The target is a HicB-like antitoxin of toxin-antitoxin system domain-containing protein from Bacillota.

Target sequence: MNDNYTYPAIIDYNEEGFINIIFPDFDNAFTCVPKGEDYITAAQDVLALTINDIEESGSNLPEKTNVEKIEIRENQKIIYINVWMPYHRSQIKVVYVKKTLTIPTWIDELAKANNINFSATLVEAIKRKLSLR

Starting nanobody, numbered sequentially along the chain: EVQLVESGGGLVQPGGSLRLSCAASGFSIRFRLMSWVRQAPGKGLEWIGRIVQSGNPNYNPSLQSLVTISRDNSKNTLYLQMNSLRAEDTATYYCARENILDLEFDYWGQGTTVTVSS

This is the structural model for those sequences.
Amino acid sequence: MNDNYTYPAIIDYNEEGFINIIFPDFDNAFTCVPKGEDYITAAQDVLALTINDIEESGSNLPEKTNVEKIEIRENQKIIYINVWMPYHRSQIKVVYVKKTLTIPTWIDELAKANNINFSATLVEAIKRKLSLR
Amino acid sequence: EVQLVESGGGLVQPGGSLRLSCAASGFSIRFRLMSWVRQAPGKGLEWIGRIVQSGNPNYNPSLQSLVTISRDNSKNTLYLQMNSLRAEDTATYYCARENILDLEFDYWGQGTTVTVSS
């Protein structure tokens, strides 16, 4: 299932030291980051959170505003933000499965002696191999 | 009705630590930008920092080493942890909900007073 959504965002530079991100199609979808930080990731995070909340409530997503209708003020610009919702939904709703594994006994003993959490270590290793972050 | 209620203030000795709480009702803090602001006696308002929807805080650079802002979405509660307190940190501490569309705070709590004194 491909749940790609794209909405326009207003990038606002009027607050000293910060970049404000505003999604005109949603009442509560706005956020900010300090100037110089990655505002694209922040925009994706707030858009995804908003879409997930609407989906869980059973409501329909709004139609995209035509960018020609968006009033741009001084020190503002428009960009499009895309989110792939299956990724973001998995980050919000964590469902665990059980896996049975075989490891060398010398690894098992070292890990136990050092209080290693096997499940957490496995999850981190897989995320790293897949470049998930 | 939107309400913000701060608590946890009181008298603390210099070098001490204190955690303030802000209980929100009438909206979910998960979806809003929330700030802490303080006002020392006879002084103007000083912004401490905010927490954004991801849980990432942004701090006033002059206070960054003193404070930690966090929240608990299941309790709809915002927190301010303050460490290594000094007399100059004596103030009334407010939580506030930001409206960055207007660059204003649209709702404030009543405040909780922190006194740092021997």
């Amino acid at each position: 299932m491909n749940d790609n959504y794209t909405y326009p965002a207003i990038i606002d530079y009027n607050e000293e030291g910060f970049i404000n991100i505003i999604f005109p199609d949603f009442d509560n979808a706005f956020t900010c980051v300090p100037k110089g930080e990655d505002y694209i990731t922040a925009a994706q995070d707030v858009l995804a959170l908003t879409i997930n909340d609407i989906e869980e409530s059973g409501s329909n997503l709004p139609e995209k505003t035509n960018v020609e209708k968006i009033e741009i003020r001084e020190n503002q610009k428009i960009i499009y933000i895309n989110v792939w919702m299956p990724y973001h939904r998995s980050q919000i709703k964590v469902v665990y499965v059980k896996k049975t594994l075989t490891i060398p006994t010398w690894i098992d003993e070292l890990a136990k002696a050092n209080n290693i959490n096997f499940s957490a270590t496995l999850v981190e290793a897989i995320k790293r191999k897949l470049s998930l972050r | 009705e939107v309400q913000l209620v701060e608590s946890g203030g009181g008298l603390v000795q210099p070098g001490g630590s204190l955690r303030l709480s802000c209980a929100a009702s009438g909206f979910s803090i998960r979806f809003r930008l929330m700030s802490w602001v303080r006002q020392a006696p006879g002084k103007g308002l000083e912004w401490i920092g905010r927490i954004v929807q991801s849980g990432n805080p942004n701090y006033n650079p002059s206070l960054q080493s003193l404070v930690t802002i966090s929240r608990d979405n299941s309790k709809n509660t915002l927190y301010l942890q303050m460490n290594s307190l000094r007399a100059e940190d004596t103030a009334t501490y407010y939580c506030a909900r930001e409206n960055i569309l207007d660059l204003e705070f649209d709702y404030w709590g009543q405040g909780t007073t922190v006194t740092v004194s021997s």

Every structure and outcome here is predicted, and none has been measured.

## Step 1: V52D

Does V52D confer improved recognition of the target?

Result: No, predicted recognition worsens. The binder's Val52, in CDR2, only grazes the target's Thr31 and Cys32, and with aspartate no reliable complex emerges. Placing a charge beside these uncharged residues may be costly. The starting design remains the reference, the best so far.

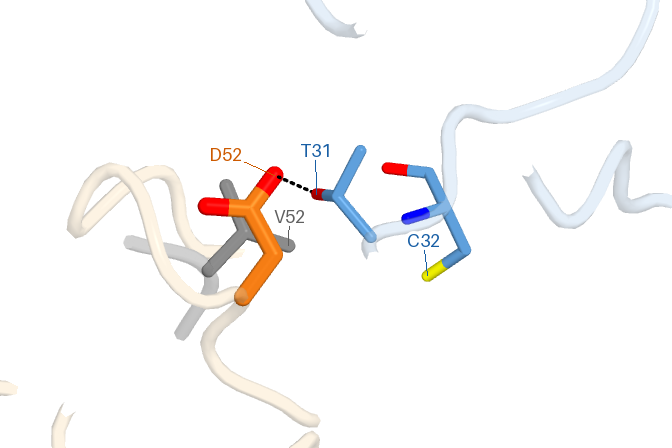
V52D near target Thr31 and Cys32, with the old side chain gray, the new one orange and the target's residues blue. Dashes in these pictures mark polar contacts in a single prediction; the text counts only contacts that most of the models share.

## Step 2: N58D

Would N58D help or hurt the interaction with the target?

Result: It is predicted to hurt. Asn58 in CDR2 rests against the target's Phe18 and Pro34, whereas the aspartate variant cannot be placed with confidence. The two side chains are similar in shape, which suggests that this nonpolar patch disfavors the charge.

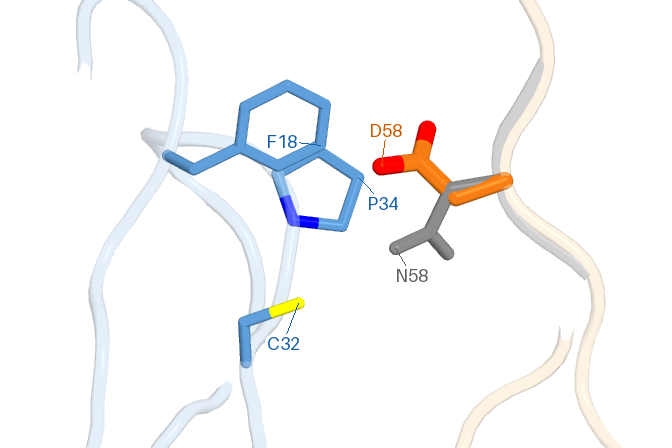
N58D overlaid on the reference pose, with target Phe18, Cys32 and Pro34.

## Step 3: I100L

Is binding preserved, improved, or reduced following I100L?

Result: Predicted binding is reduced. Ile100 in CDR3 lies against the target's Asn20, Phe30 and Thr31, and leucine leaves the binding mode uncertain. Both residues are hydrophobic and equal in size, so the different branching may be the problem.

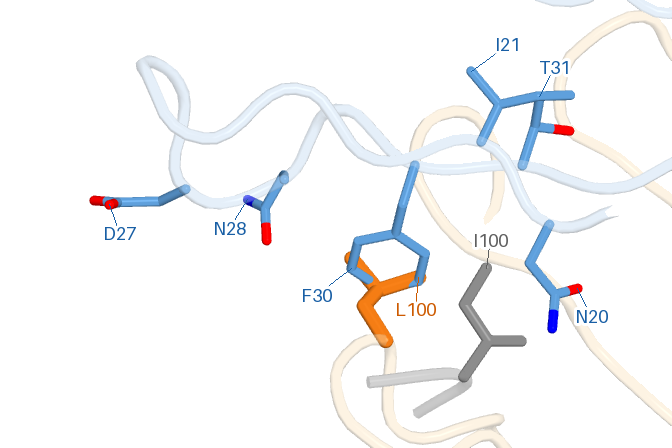
I100L overlaid on the reference pose, near target Asn20, Asn28, Phe30 and Thr31.

## Step 4: R50Y

Does R50Y improve recognition of the target?

Result: No, modelled recognition worsens. Arg50 in CDR2 forms a salt bridge with the target's Glu15 and touches its Cys32. Tyrosine cannot supply the positive charge, a likely reason why the variant finds no convincing placement.

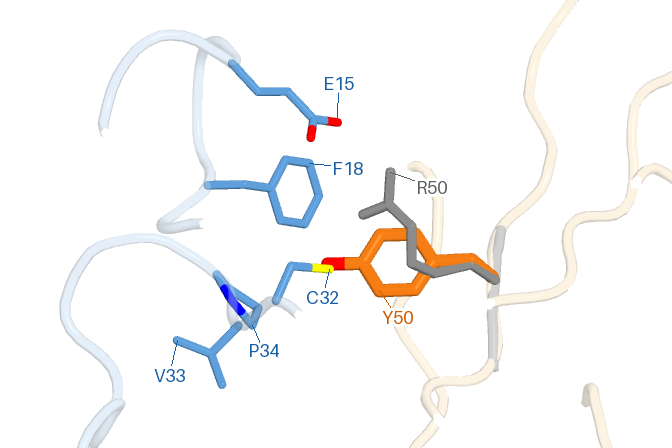
R50Y overlaid on the reference pose, near target Glu15, Phe18 and Cys32.

## Step 5: S54A+I100A

Would S54A+I100A help or hurt the interaction?

Result: The pair is expected to hurt. Ser54 in CDR2 only brushes the target's Asp45, while the binder's Ile100 meets target Asn20, Phe30 and Thr31. Trimming both to alanine yields no dependable complex, and we cannot tell which mutation is responsible.

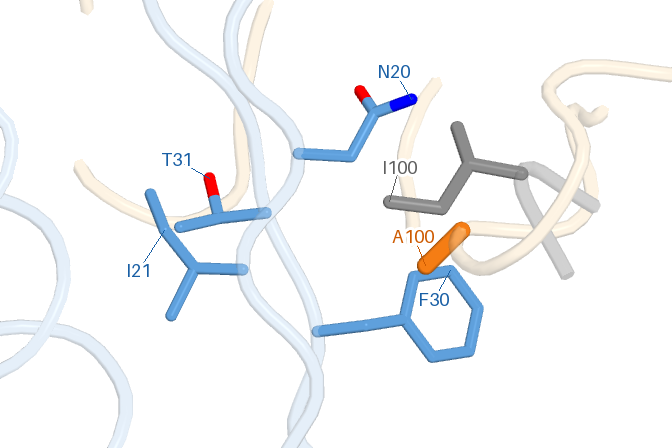
I100A overlaid on the reference pose, near target Asn20, Phe30 and Thr31.

## Step 6: F31L+I100A

Is binding preserved, improved, or reduced following F31L+I100A?

Result: Predicted binding is improved, and this becomes the reference. Leu31 in CDR1 keeps the phenylalanine's contacts with Leu49 and Asp53 on a target helix, while Ala100 in CDR3 merely skims target Phe30. Nearby, the binder's Glu98 gains contact with target Phe30, and its Leu101 with target Asp12 and Asn20. Framework Trp47 leaves target Phe18, and binder Asn58 leaves target Pro34.

Smaller side chains may let the loops settle differently, though neither mutation can be credited alone. Notice how differently I100A fares with another partner.

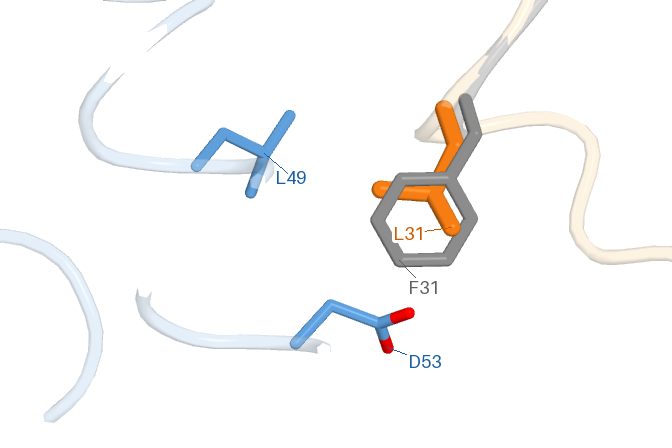
F31L beside target Leu49 and Asp53.

## Step 7: N58F+L101K

Does N58F+L101K confer improved recognition of the target?

Result: Yes, predicted recognition improves greatly, and both mutations join the reference. The binder's Phe58 reaches target Phe18 and Pro34, where asparagine met only Phe18. An aromatic ring plausibly suits this nonpolar patch. Lys101 in CDR3 gives up leucine's contacts with target Asp12, Asn20 and Ile22 and finds no lasting partner.

The binder's Leu33, Trp47 and Ala100 now settle against target Cys32, Phe18 and Phe30, respectively, and its Asp102 no longer sits near the like charge of target Glu15. Either mutation could contribute to the gain.

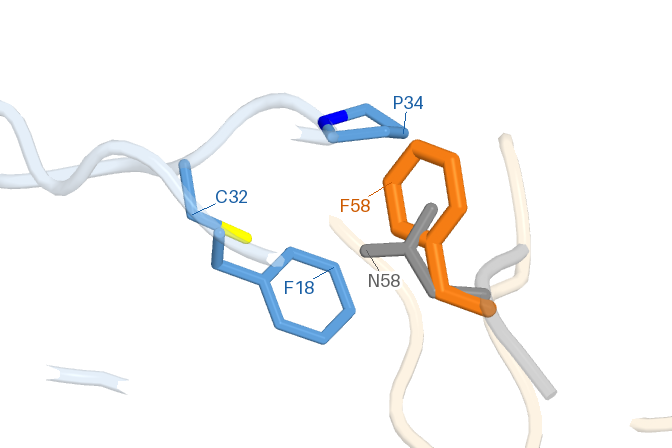
N58F beside target Phe18, Cys32 and Pro34.

## Step 8: L31K

Would L31K help or hurt the interaction with the target?

Result: It is predicted to hurt badly. The binder's Lys31 forms a salt bridge with target Asp53 but loses leucine's contact with target Leu49. A new charge pair, which must compete with water, apparently cannot repay the lost hydrophobic packing.

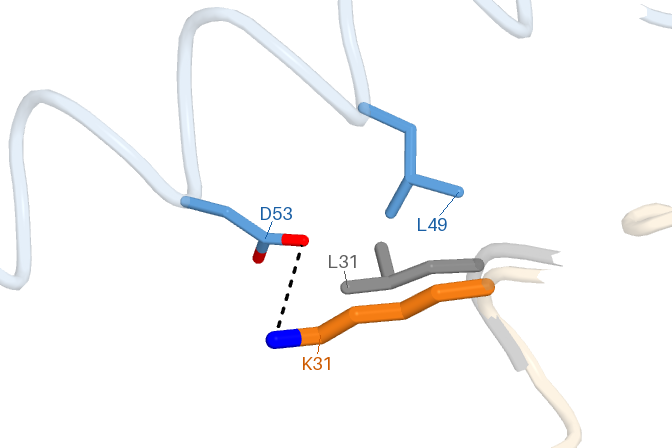
L31K beside target Leu49 and Asp53.

## Step 9: F58N+A100P

Is binding preserved, improved, or reduced following F58N+A100P?

Result: Computed binding is sharply reduced. Back as asparagine, binder residue 58 keeps target Phe18 but loses Pro34. Pro100 in CDR3 touches target Phe30 as alanine did, yet the binder's Leu33 and Glu98 part from target Cys32 and Phe30, respectively. The missing ring, proline's constraint on the backbone, or both may be to blame.

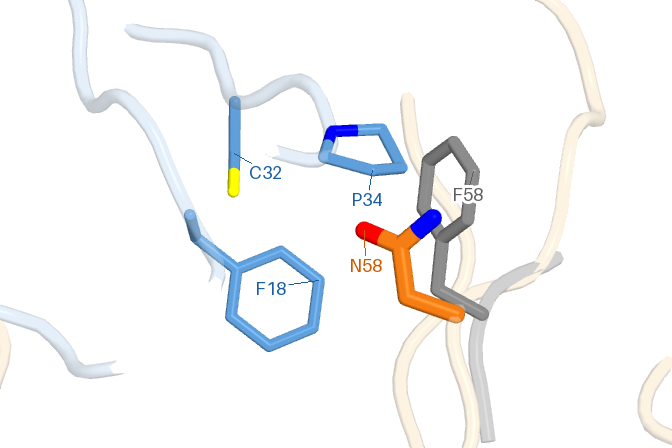
F58N beside target Phe18, Cys32 and Pro34.

## Step 10: L33G+F58R

Does L33G+F58R improve recognition of the target?

Result: No, predicted recognition is far worse. In the reference, Leu33 in CDR1 lies across Phe30, Thr31 and Cys32 of a target strand, and binder Phe58 covers target Phe18 and Pro34. The variant has no trustworthy placement, perhaps because glycine removes one hydrophobic contact while arginine brings charge to the other.

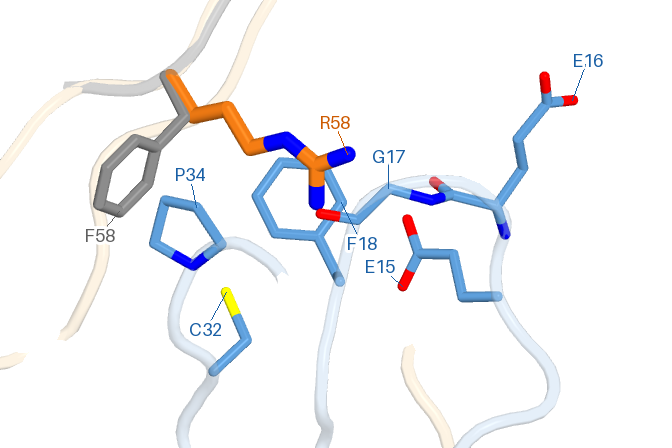
F58R overlaid on the reference pose, near target Glu15, Phe18, Cys32 and Pro34.

## Step 11: L31M+Q53F

Would L31M+Q53F help or hurt the interaction?

Result: It hurts greatly in the prediction. Gln53 in CDR2 hydrogen-bonds to the target's Phe30 backbone and Thr31, and leans on its Val46 and Leu49. Phenylalanine cannot make those bonds and, in a shifted pose, meets target Asn28, Leu49, Thr50 and Asp53. The binder's Met31 loses target Leu49 and only grazes Asn28 and Asp53.

The binder's Val52 and Leu103 gain target Phe30, but its Arg32 loses target Asn28, and its Leu33 loses target Thr31 and Cys32. The glutamine may help hold the pose, although this pair does not isolate its role.

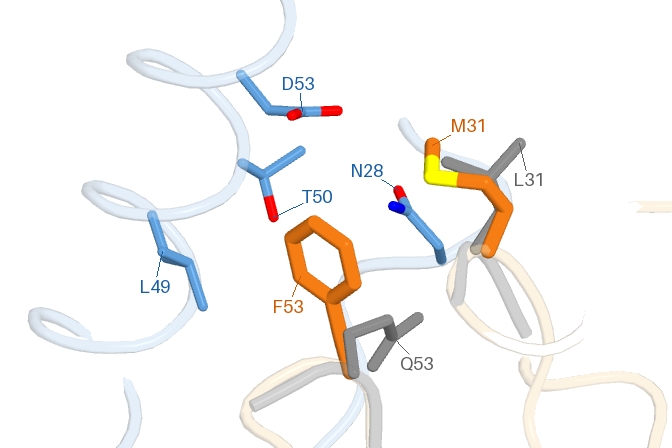
L31M+Q53F with target Asn28, Leu49, Thr50 and Asp53, the old binder overlaid on the new pose.

## Step 12: R32H

Is binding preserved, improved, or reduced following R32H?

Result: Modelled binding is improved, and R32H joins the reference. Arg32 in CDR1 simply rests against target Asn28, whereas histidine keeps that contact and adds a hydrogen bond. The backbone of binder Glu98 gains a hydrogen bond to the same asparagine. These bonds seem to outweigh the lost contact between framework Trp47 and target Phe18.

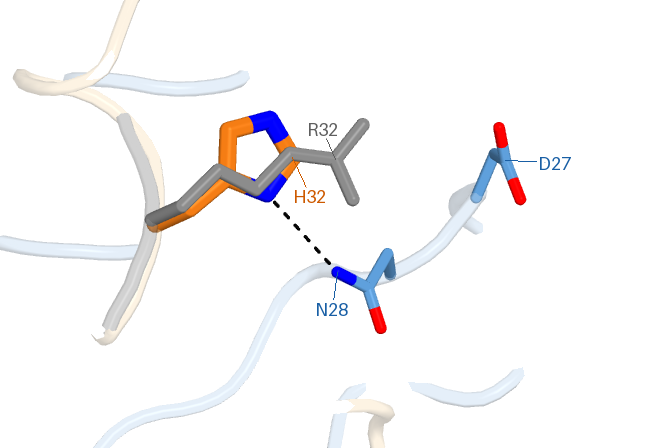
R32H beside target Asp27 and Asn28.

## Step 13: V52I+F58T

Does V52I+F58T confer improved recognition of the target?

Result: No, predicted recognition worsens. The binder's Ile52 remains peripheral, brushing target Val33 as well as Thr31 and Cys32. Its Thr58 meets only target Phe18, where phenylalanine also covered Cys32 and Pro34. Binder Arg30 trades its salt bridge with target Asp53 for contact with target Leu49 and a hydrogen bond to the target's Ile92 backbone. Reduced coverage at position 58 is a plausible cause, but it is not tested alone.

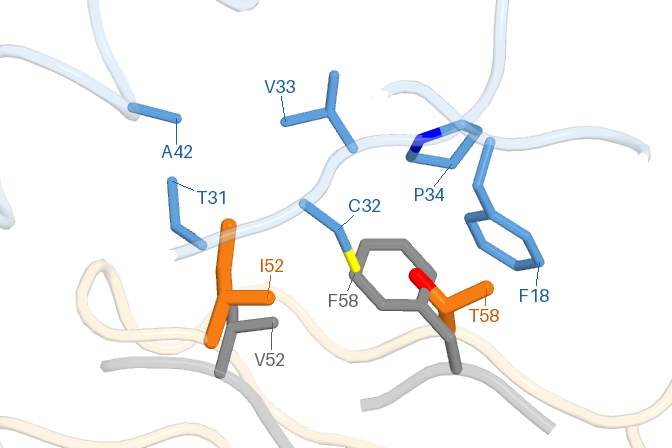
V52I+F58T near target Phe18, Thr31, Cys32, Val33 and Pro34.

## Step 14: L33D+F58Y

Would L33D+F58Y help or hurt the interaction?

Result: It is expected to hurt severely. No reliable complex emerges. Tyrosine adds just a hydroxyl to the ring facing target Phe18, Cys32 and Pro34, whereas aspartate puts a charge where leucine covered target Phe30, Thr31 and Cys32. Chemistry makes L33D the likelier culprit, without clearing F58Y.

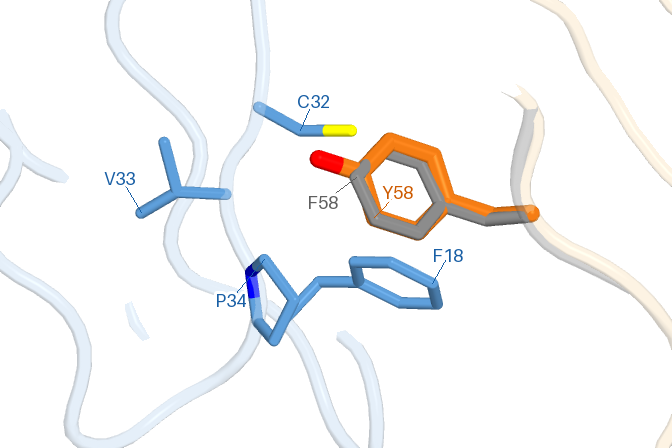
F58Y overlaid on the reference pose, near target Phe18, Cys32 and Pro34.

## Step 15: Q53L+N99W

Is binding preserved, improved, or reduced following Q53L+N99W?

Result: Predicted binding is greatly reduced, and the pose becomes uncertain. Leucine cannot reproduce the hydrogen bonds from binder Gln53 to target Phe30 and Thr31. Asn99 in CDR3 lightly touches target Asn28 and Phe30, where a bulky tryptophan may not fit. Either could explain the loss.

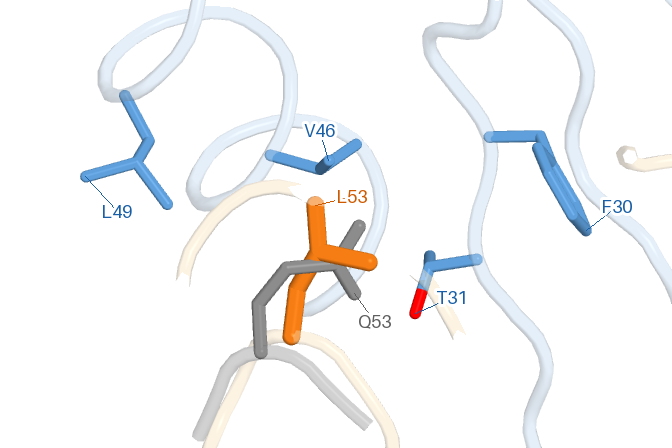
Q53L overlaid on the reference pose, with target Phe30, Thr31, Val46 and Leu49.

## What does this target want from a binder?

The best design is the reference from step 12, carrying F31L+R32H+N58F+I100A+L101K. It has a confidently modelled interface and is predicted to bind far better than the starting nanobody.

Final sequence: EVQLVESGGGLVQPGGSLRLSCAASGFSIRLHLMSWVRQAPGKGLEWIGRIVQSGNPFYNPSLQSLVTISRDNSKNTLYLQMNSLRAEDTATYYCARENAKDLEFDYWGQGTTVTVSS

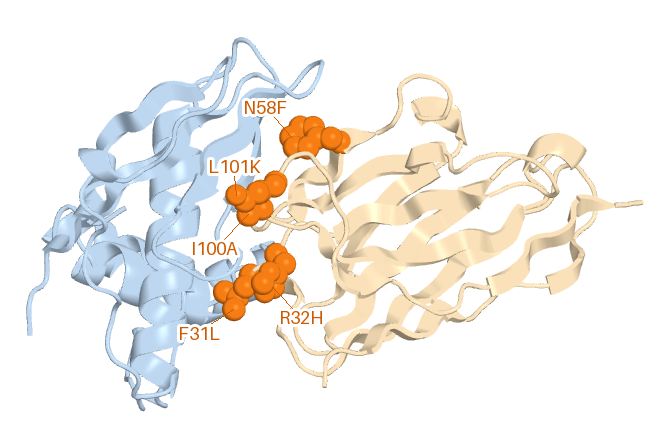
The final complex, with the target pale blue, the binder pale orange and the side chains that differ from the start as orange spheres.

The predictions favor hydrophobic side chains at three binder positions: Leu31 against the target's helical Leu49, Leu33 across its strand from Phe30 to Cys32, and Phe58 on its Phe18, Cys32 and Pro34.

Around these, they favor matched polar partners. The binder's Arg50 and Arg30 pair with target Glu15 and Asp53, respectively, and its Gln53 hydrogen-bonds to the target strand. Target Asn28 makes hydrogen bonds with binder His32 and with the CDR3 backbone at Glu98 and Ala100. A small alanine suits position 100 in this setting, though the evidence for it, as for Leu33, Gln53 and Phe58, comes from paired mutations.

The predictions disfavor aspartate at binder positions 52 and 58, lysine at 31, tyrosine at 50 and leucine at 100, as well as every pair tried that replaces Leu33, Gln53 or Phe58. They favor adding polar contacts while keeping the three main hydrophobic contacts intact.